Nanobody designs against an archaeal single-stranded DNA-binding protein

The target is a single-stranded DNA-binding protein from Euryarchaeota, and the surface to be bound is chemically mixed. Greasy side chains lie beside acidic ones, with a basic residue close by, so a binder has to bury hydrophobic surface without stranding polar groups or bringing like charges together. Every structure and every verdict on binding below was computed; none was checked by an affinity experiment.

Target sequence: MTLQKLSLADCIRNLKEGINDFYVEVEVLNVERRMITSKGNIFVRALIKEGDTIATLVVWSSVKNTKNIEVIERNPARIRIIRPIKPSEWGTKDYNVDIWAHENITKIEEI
Starting nanobody: QVQLVESGGGSVQAGGSLRLSCAASGSISSIRAMGWFRQAPGKEREGVAALYIPVGVTYYANSVKGRFTVSLDNAKNTVYLQMNSLKPEDTALYYCAARVGGYLTFSDPSSYNYWGQGTQVTVSA

In silico complex, binder last:
């Protein structure tokens, strides 16, 4: 299966429940300090940009698989987000999250 | 809800300067970006300059780069557009716009949820 590259704007508009078989390449503008939930999960919020579109990414994982967290916390200049996840209504409402990255579904790569 | 009020428009000769202001009120802590658009008679509304507030990222249309500067005064919740080296082609009705929540494409009017009523800028040759 060959994944299609989308623009950041098209990525956000086409996110659906379940598996999103596409990827996006973005500039990383700002990486916030990690937050740890009461259940021990890790969230890192970052601002990302492609062209004149700017959006908010949340990278989240359990402590058992922190590969995406380790990538984003290096403050990379550019990343590829493979198989992004549609944020829940709670995430969009309360955190202004446009794209989620989950440890078991999404892969974040430095590029 | 957010209210935006522009001021600072007027008439000036080519080569002159003007400074536009846009004061925001209401639920201003939720504003993620503020920007300026302009519309000349018979033309489409176009993005001029914008500021993404959390990290201070700016956008400028190519036609105004180096001449216009967008800035923010957090204490007054006011965004400014400093317009230098004005040209007759800068004549337009200038609108302030704000984005609350969600992603933003700086130059896209549909990315902005709140708008001012506009202030006229006229540049004579």
């Amino acid at each position: 299966m060959t994944l299609q590259k989308l623009s950041l704007a098209d990525c956000i508009r086409n996110l659906k429940e379940g598996i999103n078989d596409f990827y996006v390449e973005v500039e990383v503008l700002n990486v916030e300090r990690r937050m740890i939930t009461s259940k021990g999960n890790i969230f890192v919020r970052a601002l990302i940009k492609e062209g004149d579109t700017i959006a908010t990414l949340v990278v989240w994982s359990s402590v058992k698989n922190t590969k995406n967290i380790e990538v984003i916390e290096r403050n990379p200049a550019r990343i590829r987000i493979i198989r992004p996840i549609k944020p829940s209504e709670w995430g969009t409402k309360d955190y202004n999250v446009d794209i989620w990255a989950h440890e078991n579904i999404t892969k974040i790569e430095e590029i | 809800q957010v209210q935006l009020v522009e001021s600072g428009g007027g008439s000036v000769q080519a080569g002159g300067s003007l400074r536009l202001s846009c004061a925001a009120s209401g639920s201003i802590s939720s504003i993620r970006a503020m920007g300026w658009f302009r519309q000349a008679p018979g033309k489409e509304r176009e993005g001029v300059a914008a500021l993404y507030i959390p990290v201070g990222v700016t956008y400028y249309a190519n036609s105004v780069k180096g001449r216009f500067t967008v800035s923010l005064d957090n204490a007054k919740n006011t965004v400014y557009l400093q317009m230098n080296s004005l040209k007759p082609e800068d004549t337009a009705l200038y609108y302030c716009a704000a984005r609350v929540g969600g992603y933003l494409t700086f130059s896209d009017p549909s990315s902005y949820n709140y708008w001012g009523q506009g202030t006229q800028v006229t540049v004579s040759a």

Residues are numbered sequentially along each chain, not by an antibody scheme. On the target, Leu47, Ile54, Ala55, Ala9 and Ile12 supply the greasy surface, Asp52 and Asp98 the acid, Arg13 the base, and Asn30, Thr53 and Asn96 neutral polar groups. In the starting nanobody, the first baseline, CDR2 residues Tyr52 and Val55 covered Leu47, with Tyr52 also reaching Ile54. In CDR3, Tyr103 sat among Ala9, Ile12, Thr53 and Ala55, while the backbones of Leu104 and Phe106 paired with those of Ile54 and Asp52.

The first design carried Tyr59→Leu in CDR2 and Gly101→Val in CDR3. Applied to this binder, the pair was predicted to be detrimental to binding the target. In the baseline Tyr59 lay against Asp52 and Gly101 only brushed Asn96. The model of the mutant was too uncertain to read contacts from. Leucine offers an acidic neighbour nothing polar, which may have counted against it, but the two mutations were not separated. The baseline stayed as it was.

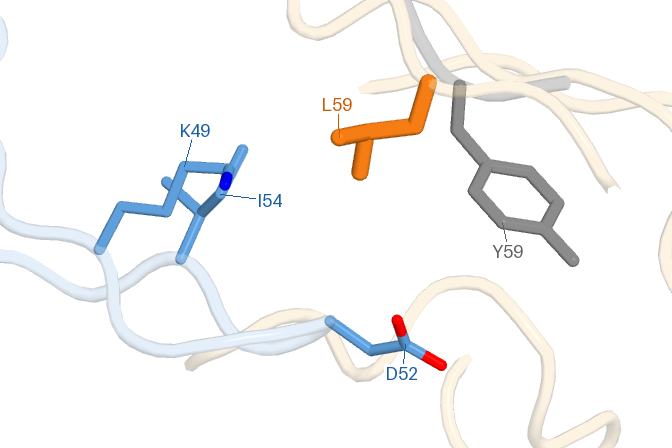
Close-up of Tyr59→Leu near target residues Lys49, Asp52 and Ile54, with the old side chain in gray, the new one in orange and the target in blue. Here and below, any dashes link polar atoms that lie close in one sampled model; the description keeps to bonds found in a majority of the models.

The next design combined Val55→Tyr in CDR2 with Leu104→Val in CDR3. Predicted affinity for the target after these mutations: greatly improved. Val55 had touched only Leu47; Tyr55 kept that contact, added Asn30 and formed a hydrogen bond to it. Val104 kept the backbone pairing with Ile54 but lost the side-chain contact there, while the binder's Val57 and Phe106 both gained contact with Ile54. The fuller cover of Ile54 may have helped, though the gain cannot be assigned to either mutation. Both were carried into the new baseline.

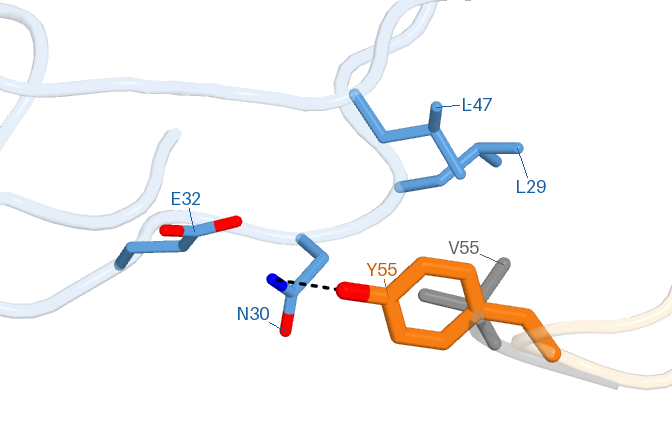
Close-up of Val55→Tyr near target residues Leu29, Asn30, Glu32 and Leu47.

Tyr52→Gln, Gly101→Leu and Thr105→His were then introduced together. With them in place, the predicted affinity of the binder for the target fell sharply. Tyr52 had covered Leu47 and Ile54, and Thr105, in CDR3, had touched Asp52 and hydrogen-bonded to Thr53. Gly101 had made only a slight contact, with Tyr95. No trustworthy pose came back to show what replaced these. Glutamine is a polar substitute for an aromatic ring on a greasy patch, a plausible part of the loss. The baseline was kept.

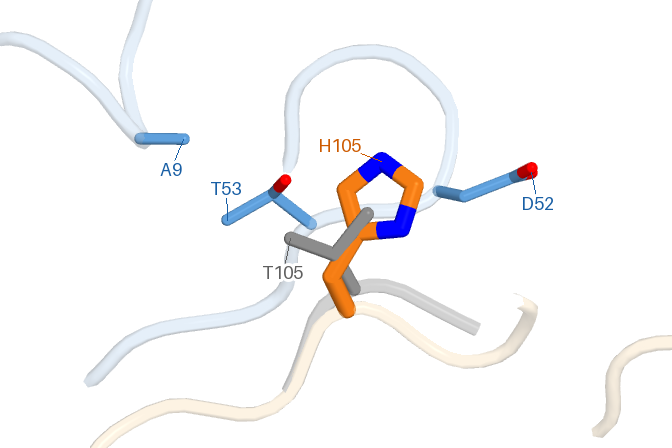
Close-up of Thr105→His near target residues Ala9, Asp52 and Thr53.

Another design held Tyr59→Phe, Gly101→Asp and Tyr103→Phe. Applied to this binder, the set was predicted to be detrimental to binding the target. Phe59 still lay on Asp52, and Asp101 made only a glancing contact with Asn96. Phe103 kept its neighbours Ala9, Ile12, Thr53 and Ala55, and its backbone bond to Asp98, but the hydrogen bond from Tyr103 to Arg13 was gone. Phenylalanine has no hydroxyl, so that loss is a likely contributor, though not an isolated one. The baseline did not change.

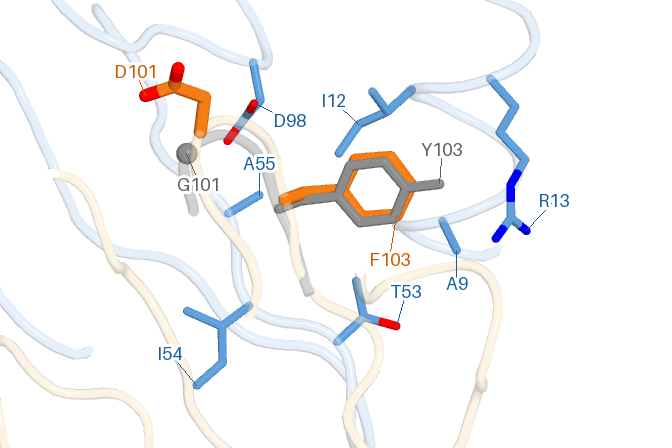
Close-up of Tyr103→Phe and Gly101→Asp, with target residues including Ala9, Ile12, Arg13, Ala55 and Asp98.

Tyr52→Phe, Gly101→Thr and Val104→Tyr made up the following design. Predicted affinity for the target after these mutations: greatly reduced. The baseline had Tyr52 on Leu47 and Ile54, and Val104 paired through its backbone with Ile54. The mutant pose was not reliable enough to compare. A bulky tyrosine at 104 may crowd a position where valine sufficed, but the design does not show which change did the harm. The baseline stood.

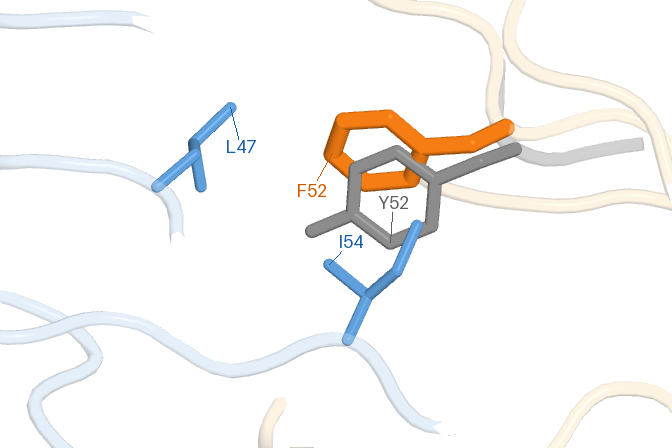
Close-up of Tyr52→Phe near target residues Leu47 and Ile54.

Two lysines came next, Arg32→Lys in CDR1 and Tyr52→Lys in CDR2. With both introduced, the predicted affinity of the binder for the target fell by a wide margin. Lys32 sat more firmly on Asn96 than Arg32 had. Lys52 held on to Ile54 but lost Leu47, and the hydrogen bond from Tyr55 to Asn30 disappeared. Val57 moved from Ile54 to Leu29, while Val104 picked up contact with Ile54. A charged side chain is a poor match for Leu47, which probably contributed. Neither lysine was retained.

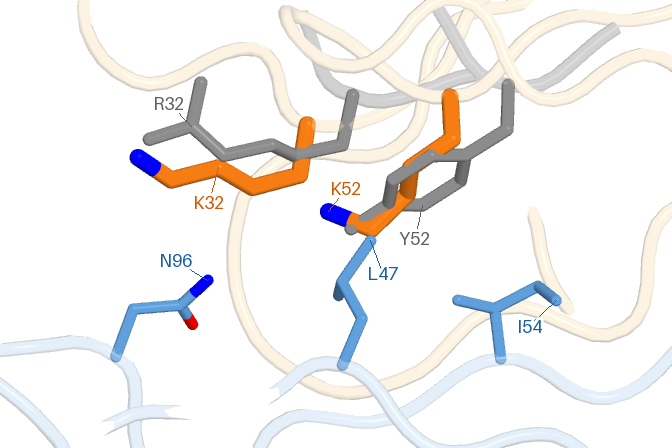
Close-up of Tyr52→Lys and Arg32→Lys near target residues Leu47, Ile54 and Asn96.

Phe106→Leu, in CDR3, was tested alone. Applied to this binder, it was predicted to be beneficial for binding the target. The credit belongs to this one mutation, yet its listed contacts were the same before and after: backbone pairing with Asp52, and side-chain contact with Asp52 and Ile54. The contacts therefore do not explain the gain; a better fit of the smaller side chain is only a possibility. Leu106 joined the baseline.

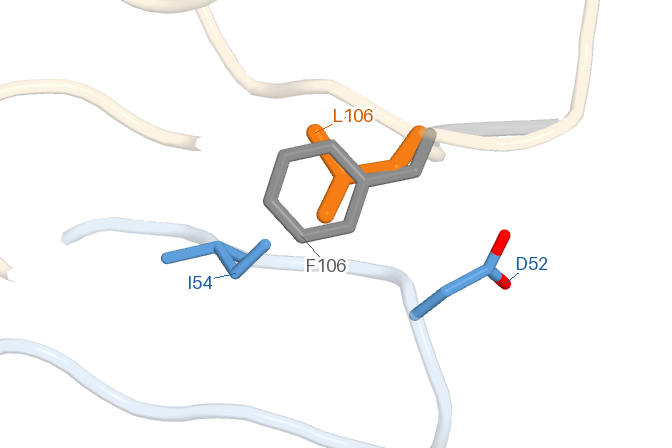
Close-up of Phe106→Leu near target residues Asp52 and Ile54.

Tyr55→Ser, Tyr59→Leu and Tyr103→Phe were combined in the next design. Predicted affinity for the target after these mutations: greatly reduced. Ser55 made only a faint contact with Leu47 and none with Asn30. Leu59 touched Asp52 and Ile54, more than Tyr59 had in this baseline. Phe103 kept Ile12, Thr53, Ala55 and the backbone bond to Asp98 but lost Ala9. Elsewhere, Val57 left Lys49 and Gly102 lost its backbone hydrogen bond to Asn96. Serine is too small to cover much of Leu47, one likely weakness among several. The baseline was unchanged.

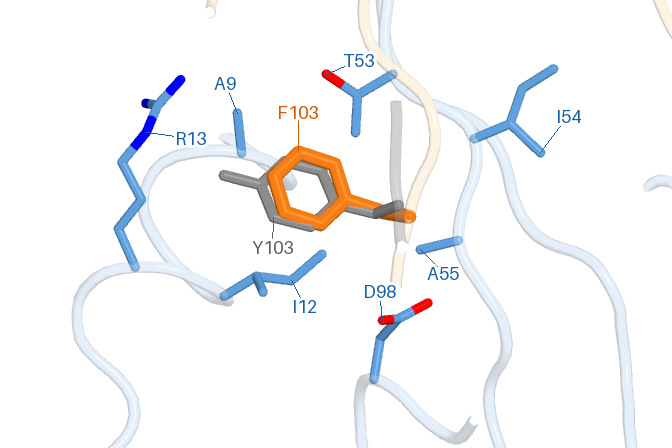
Close-up of Tyr103→Phe, with target residues including Ala9, Ile12, Arg13, Ala55 and Asp98.

The following design contained Tyr52→Thr, Tyr59→Phe and Gly102→Pro. With these introduced, the predicted affinity of the binder for the target dropped steeply. Tyr52 had covered Leu47 and Ile54, and Gly102 had bonded through its backbone to Asn96. The new pose was too doubtful to interpret. Proline is far more rigid than glycine and may have disturbed the CDR3 loop, but threonine at 52 also gave up an aromatic ring. The baseline remained in place.

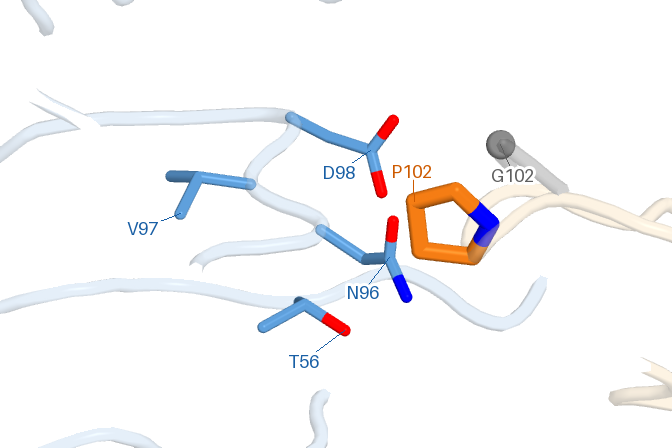
Close-up of Gly102→Pro near target residues Thr56, Asn96, Val97 and Asp98.

Three adjacent CDR3 residues were then changed: Val104→Tyr, Thr105→Arg and Leu106→Pro. Applied to this binder, the trio was predicted to be strongly detrimental to binding the target. This stretch had supplied the backbone pairings with Ile54 and Asp52 and the hydrogen bond from Thr105 to Thr53. No dependable pose emerged. Proline's restricted backbone is a reasonable suspect at a paired position, although the three effects cannot be told apart. The baseline was kept.

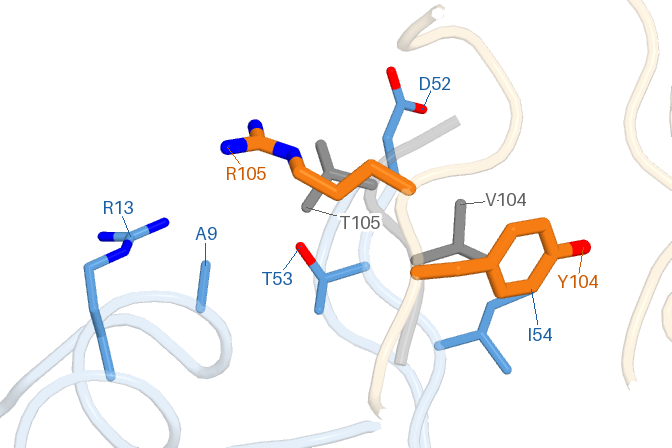
Close-up of Thr105→Arg and Val104→Tyr, with target residues including Arg13, Asp52, Thr53 and Ile54.

Tyr59→Lys and Thr105→Arg followed. Predicted affinity for the target after these mutations: greatly reduced. Lys59 made a fuller contact with Asp52 than Tyr59 had. Arg105 still touched Thr53 but lost the hydrogen bond to it and the contact with Asp52, and it came near the target's Arg13. Leu106 also let go of Asp52 with its side chain. Repulsion between the two arginines probably outweighed any benefit of a lysine near an aspartate. Neither mutation was carried forward.

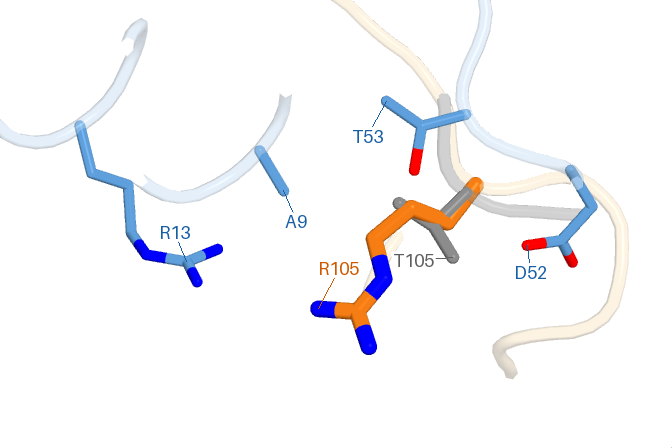
Close-up of Thr105→Arg near target residues Ala9, Arg13, Asp52 and Thr53.

Another design joined Tyr55→Val, Gly102→Ile and Thr105→Arg. With these introduced, the predicted affinity of the binder for the target fell heavily. Val55 only grazed Leu29 and Leu47. Ile102 touched Ala55 and Asn96 but no longer bonded to Asn96 through its backbone. Arg105 formed a salt bridge with Asp52, yet again lay near Arg13. Tyr103 lost its backbone bond to Asp98, and Leu106 its side-chain contact with Asp52. The salt bridge evidently did not make up for the rest, with charge repulsion a likely cost. The baseline stood.

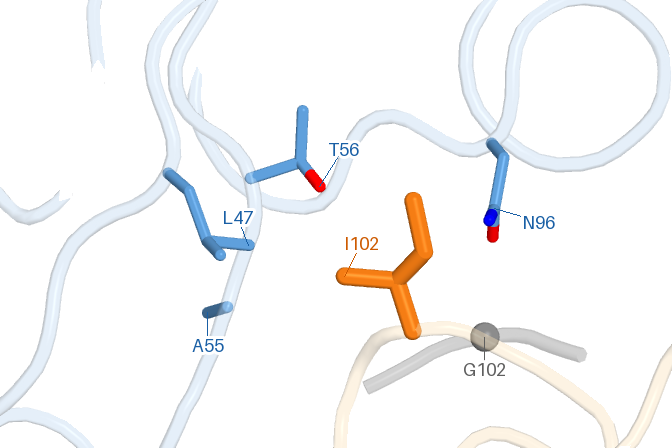
Close-up of Gly102→Ile, with the old binder laid onto the new pose, near target residues Leu47, Ala55, Thr56 and Asn96.

Arg32→Ile and Tyr52→Met were introduced as a pair. Applied to this binder, they were predicted to be strongly detrimental to binding the target. Arg32 had made only a slight contact with Asn96, and Ile32 made no lasting one. Met52 still reached both Leu47 and Ile54, so the contacts alone do not account for so large a loss. Methionine is greasy but not aromatic, which may matter at 52. The baseline stayed.

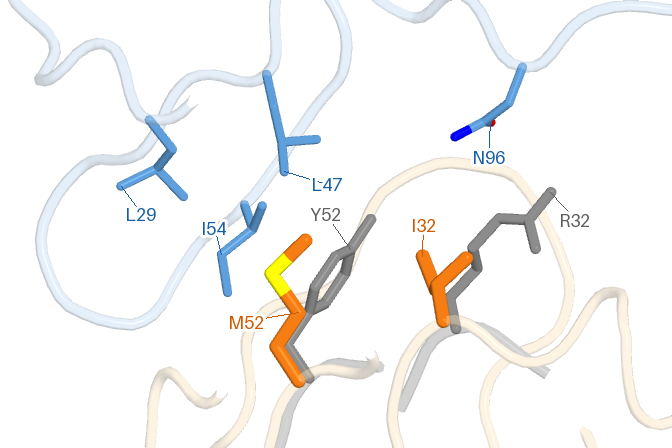
Close-up of Tyr52→Met and Arg32→Ile near target residues Leu29, Leu47, Ile54 and Asn96.

Tyr55→Phe and Leu106→Ile came next. Predicted affinity for the target after these mutations: greatly reduced. Phe55 touched Asn30, Glu32 and Leu47 but lost the hydrogen bond to Asn30. Ile106 kept its backbone pairing with Asp52 and its contact with Ile54, but not its side-chain contact with Asp52. Val57 left Lys49, and the backbone bonds from Gly102 to Asn96 and from Ser107 to Asp52 were lost. Those missing CDR3 bonds may explain part of the fall. Both mutations were dropped.

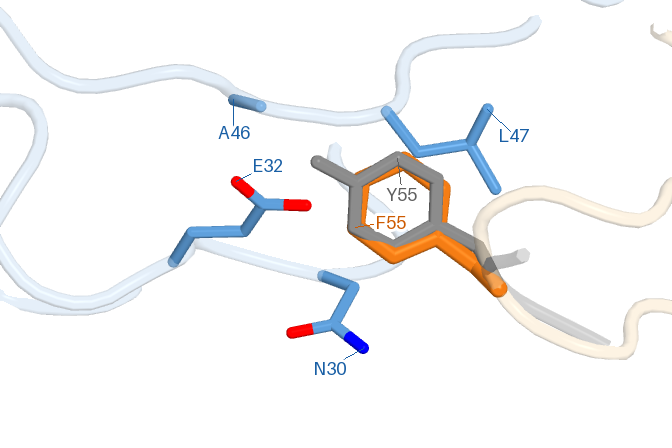
Close-up of Tyr55→Phe, with the old binder laid onto the new pose, near target residues Asn30, Glu32, Ala46 and Leu47.

Ser29→Phe in CDR1, Tyr55→Val in CDR2 and Arg99→His in CDR3 formed the next design. With these introduced, the predicted affinity of the binder for the target rose. Val55, the residue originally at that position, kept Leu47 but gave up Asn30 and its hydrogen bond. Positions 29 and 99 had no lasting contact with the target before or after. The contacts therefore do not explain the improvement, and no single mutation can be credited. All three entered the new baseline.

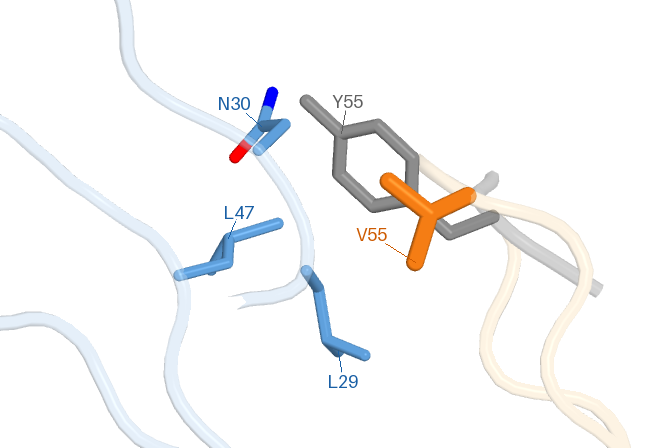
Close-up of Tyr55→Val near target residues Leu29, Asn30 and Leu47.

Tyr52→Phe was then tried alone. Applied to this binder, it was predicted to be neutral for binding the target. Phe52 covered Leu47 and Ile54 just as Tyr52 had. The aromatic ring appears to be what matters here, with the hydroxyl dispensable. With nothing gained, the baseline kept Tyr52.

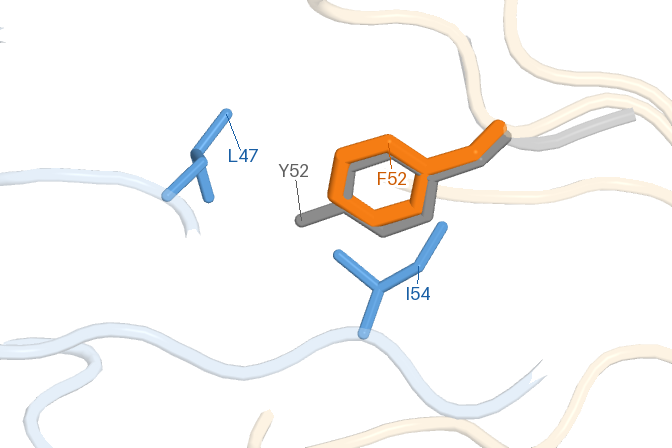
Close-up of Tyr52→Phe near target residues Leu47 and Ile54.

The best design overall was therefore the one that brought in Phe29, Val55 and His99, on top of the earlier Val104 and Leu106. Its predicted affinity was far better than that of the starting nanobody, and its modelled interface was confident.

Final nanobody: QVQLVESGGGSVQAGGSLRLSCAASGSIFSIRAMGWFRQAPGKEREGVAALYIPVGVTYYANSVKGRFTVSLDNAKNTVYLQMNSLKPEDTALYYCAAHVGGYVTLSDPSSYNYWGQGTQVTVSA

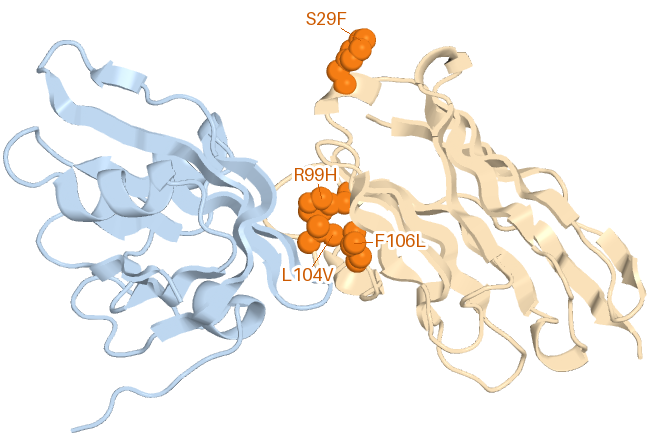
The whole final complex, with the target in pale blue, the binder in pale orange and the side chains that differ from the start as orange spheres.

Taken together, the predictions favor a flat aromatic residue at binder position 52, over the target's Leu47 and Ile54. Tyrosine and phenylalanine were equivalent when compared directly, whereas glutamine, lysine, threonine and methionine appeared only in designs that lost heavily, always with other mutations. Position 55 should cover Leu47; valine and tyrosine both occurred in successful designs, so the bond to Asn30 looks optional. CDR3 carries most of the rest. Its backbone should stay free to pair with Ile54 and Asp52 and to bond to Asn96 and Asp98, which favors glycine at 102 and argues for caution with proline at 102 or 106. Leucine at 106 is the best-supported choice, having beaten phenylalanine on its own. Valine at 104 came with a large gain but was never isolated. Tyrosine at 103 suits the pocket around Ala9, Ile12 and Ala55; phenylalanine there appeared only in losing combinations. At 105, a small polar threonine that can bond to Thr53 is favored, and arginine is best avoided because Arg13 is close, even where Asp52 offers a salt bridge. Tyrosine at 59 and glycine at 101 were never improved upon, though their replacements were always tested in company. The roles of Phe29 and His99, which do not touch the target, remain open.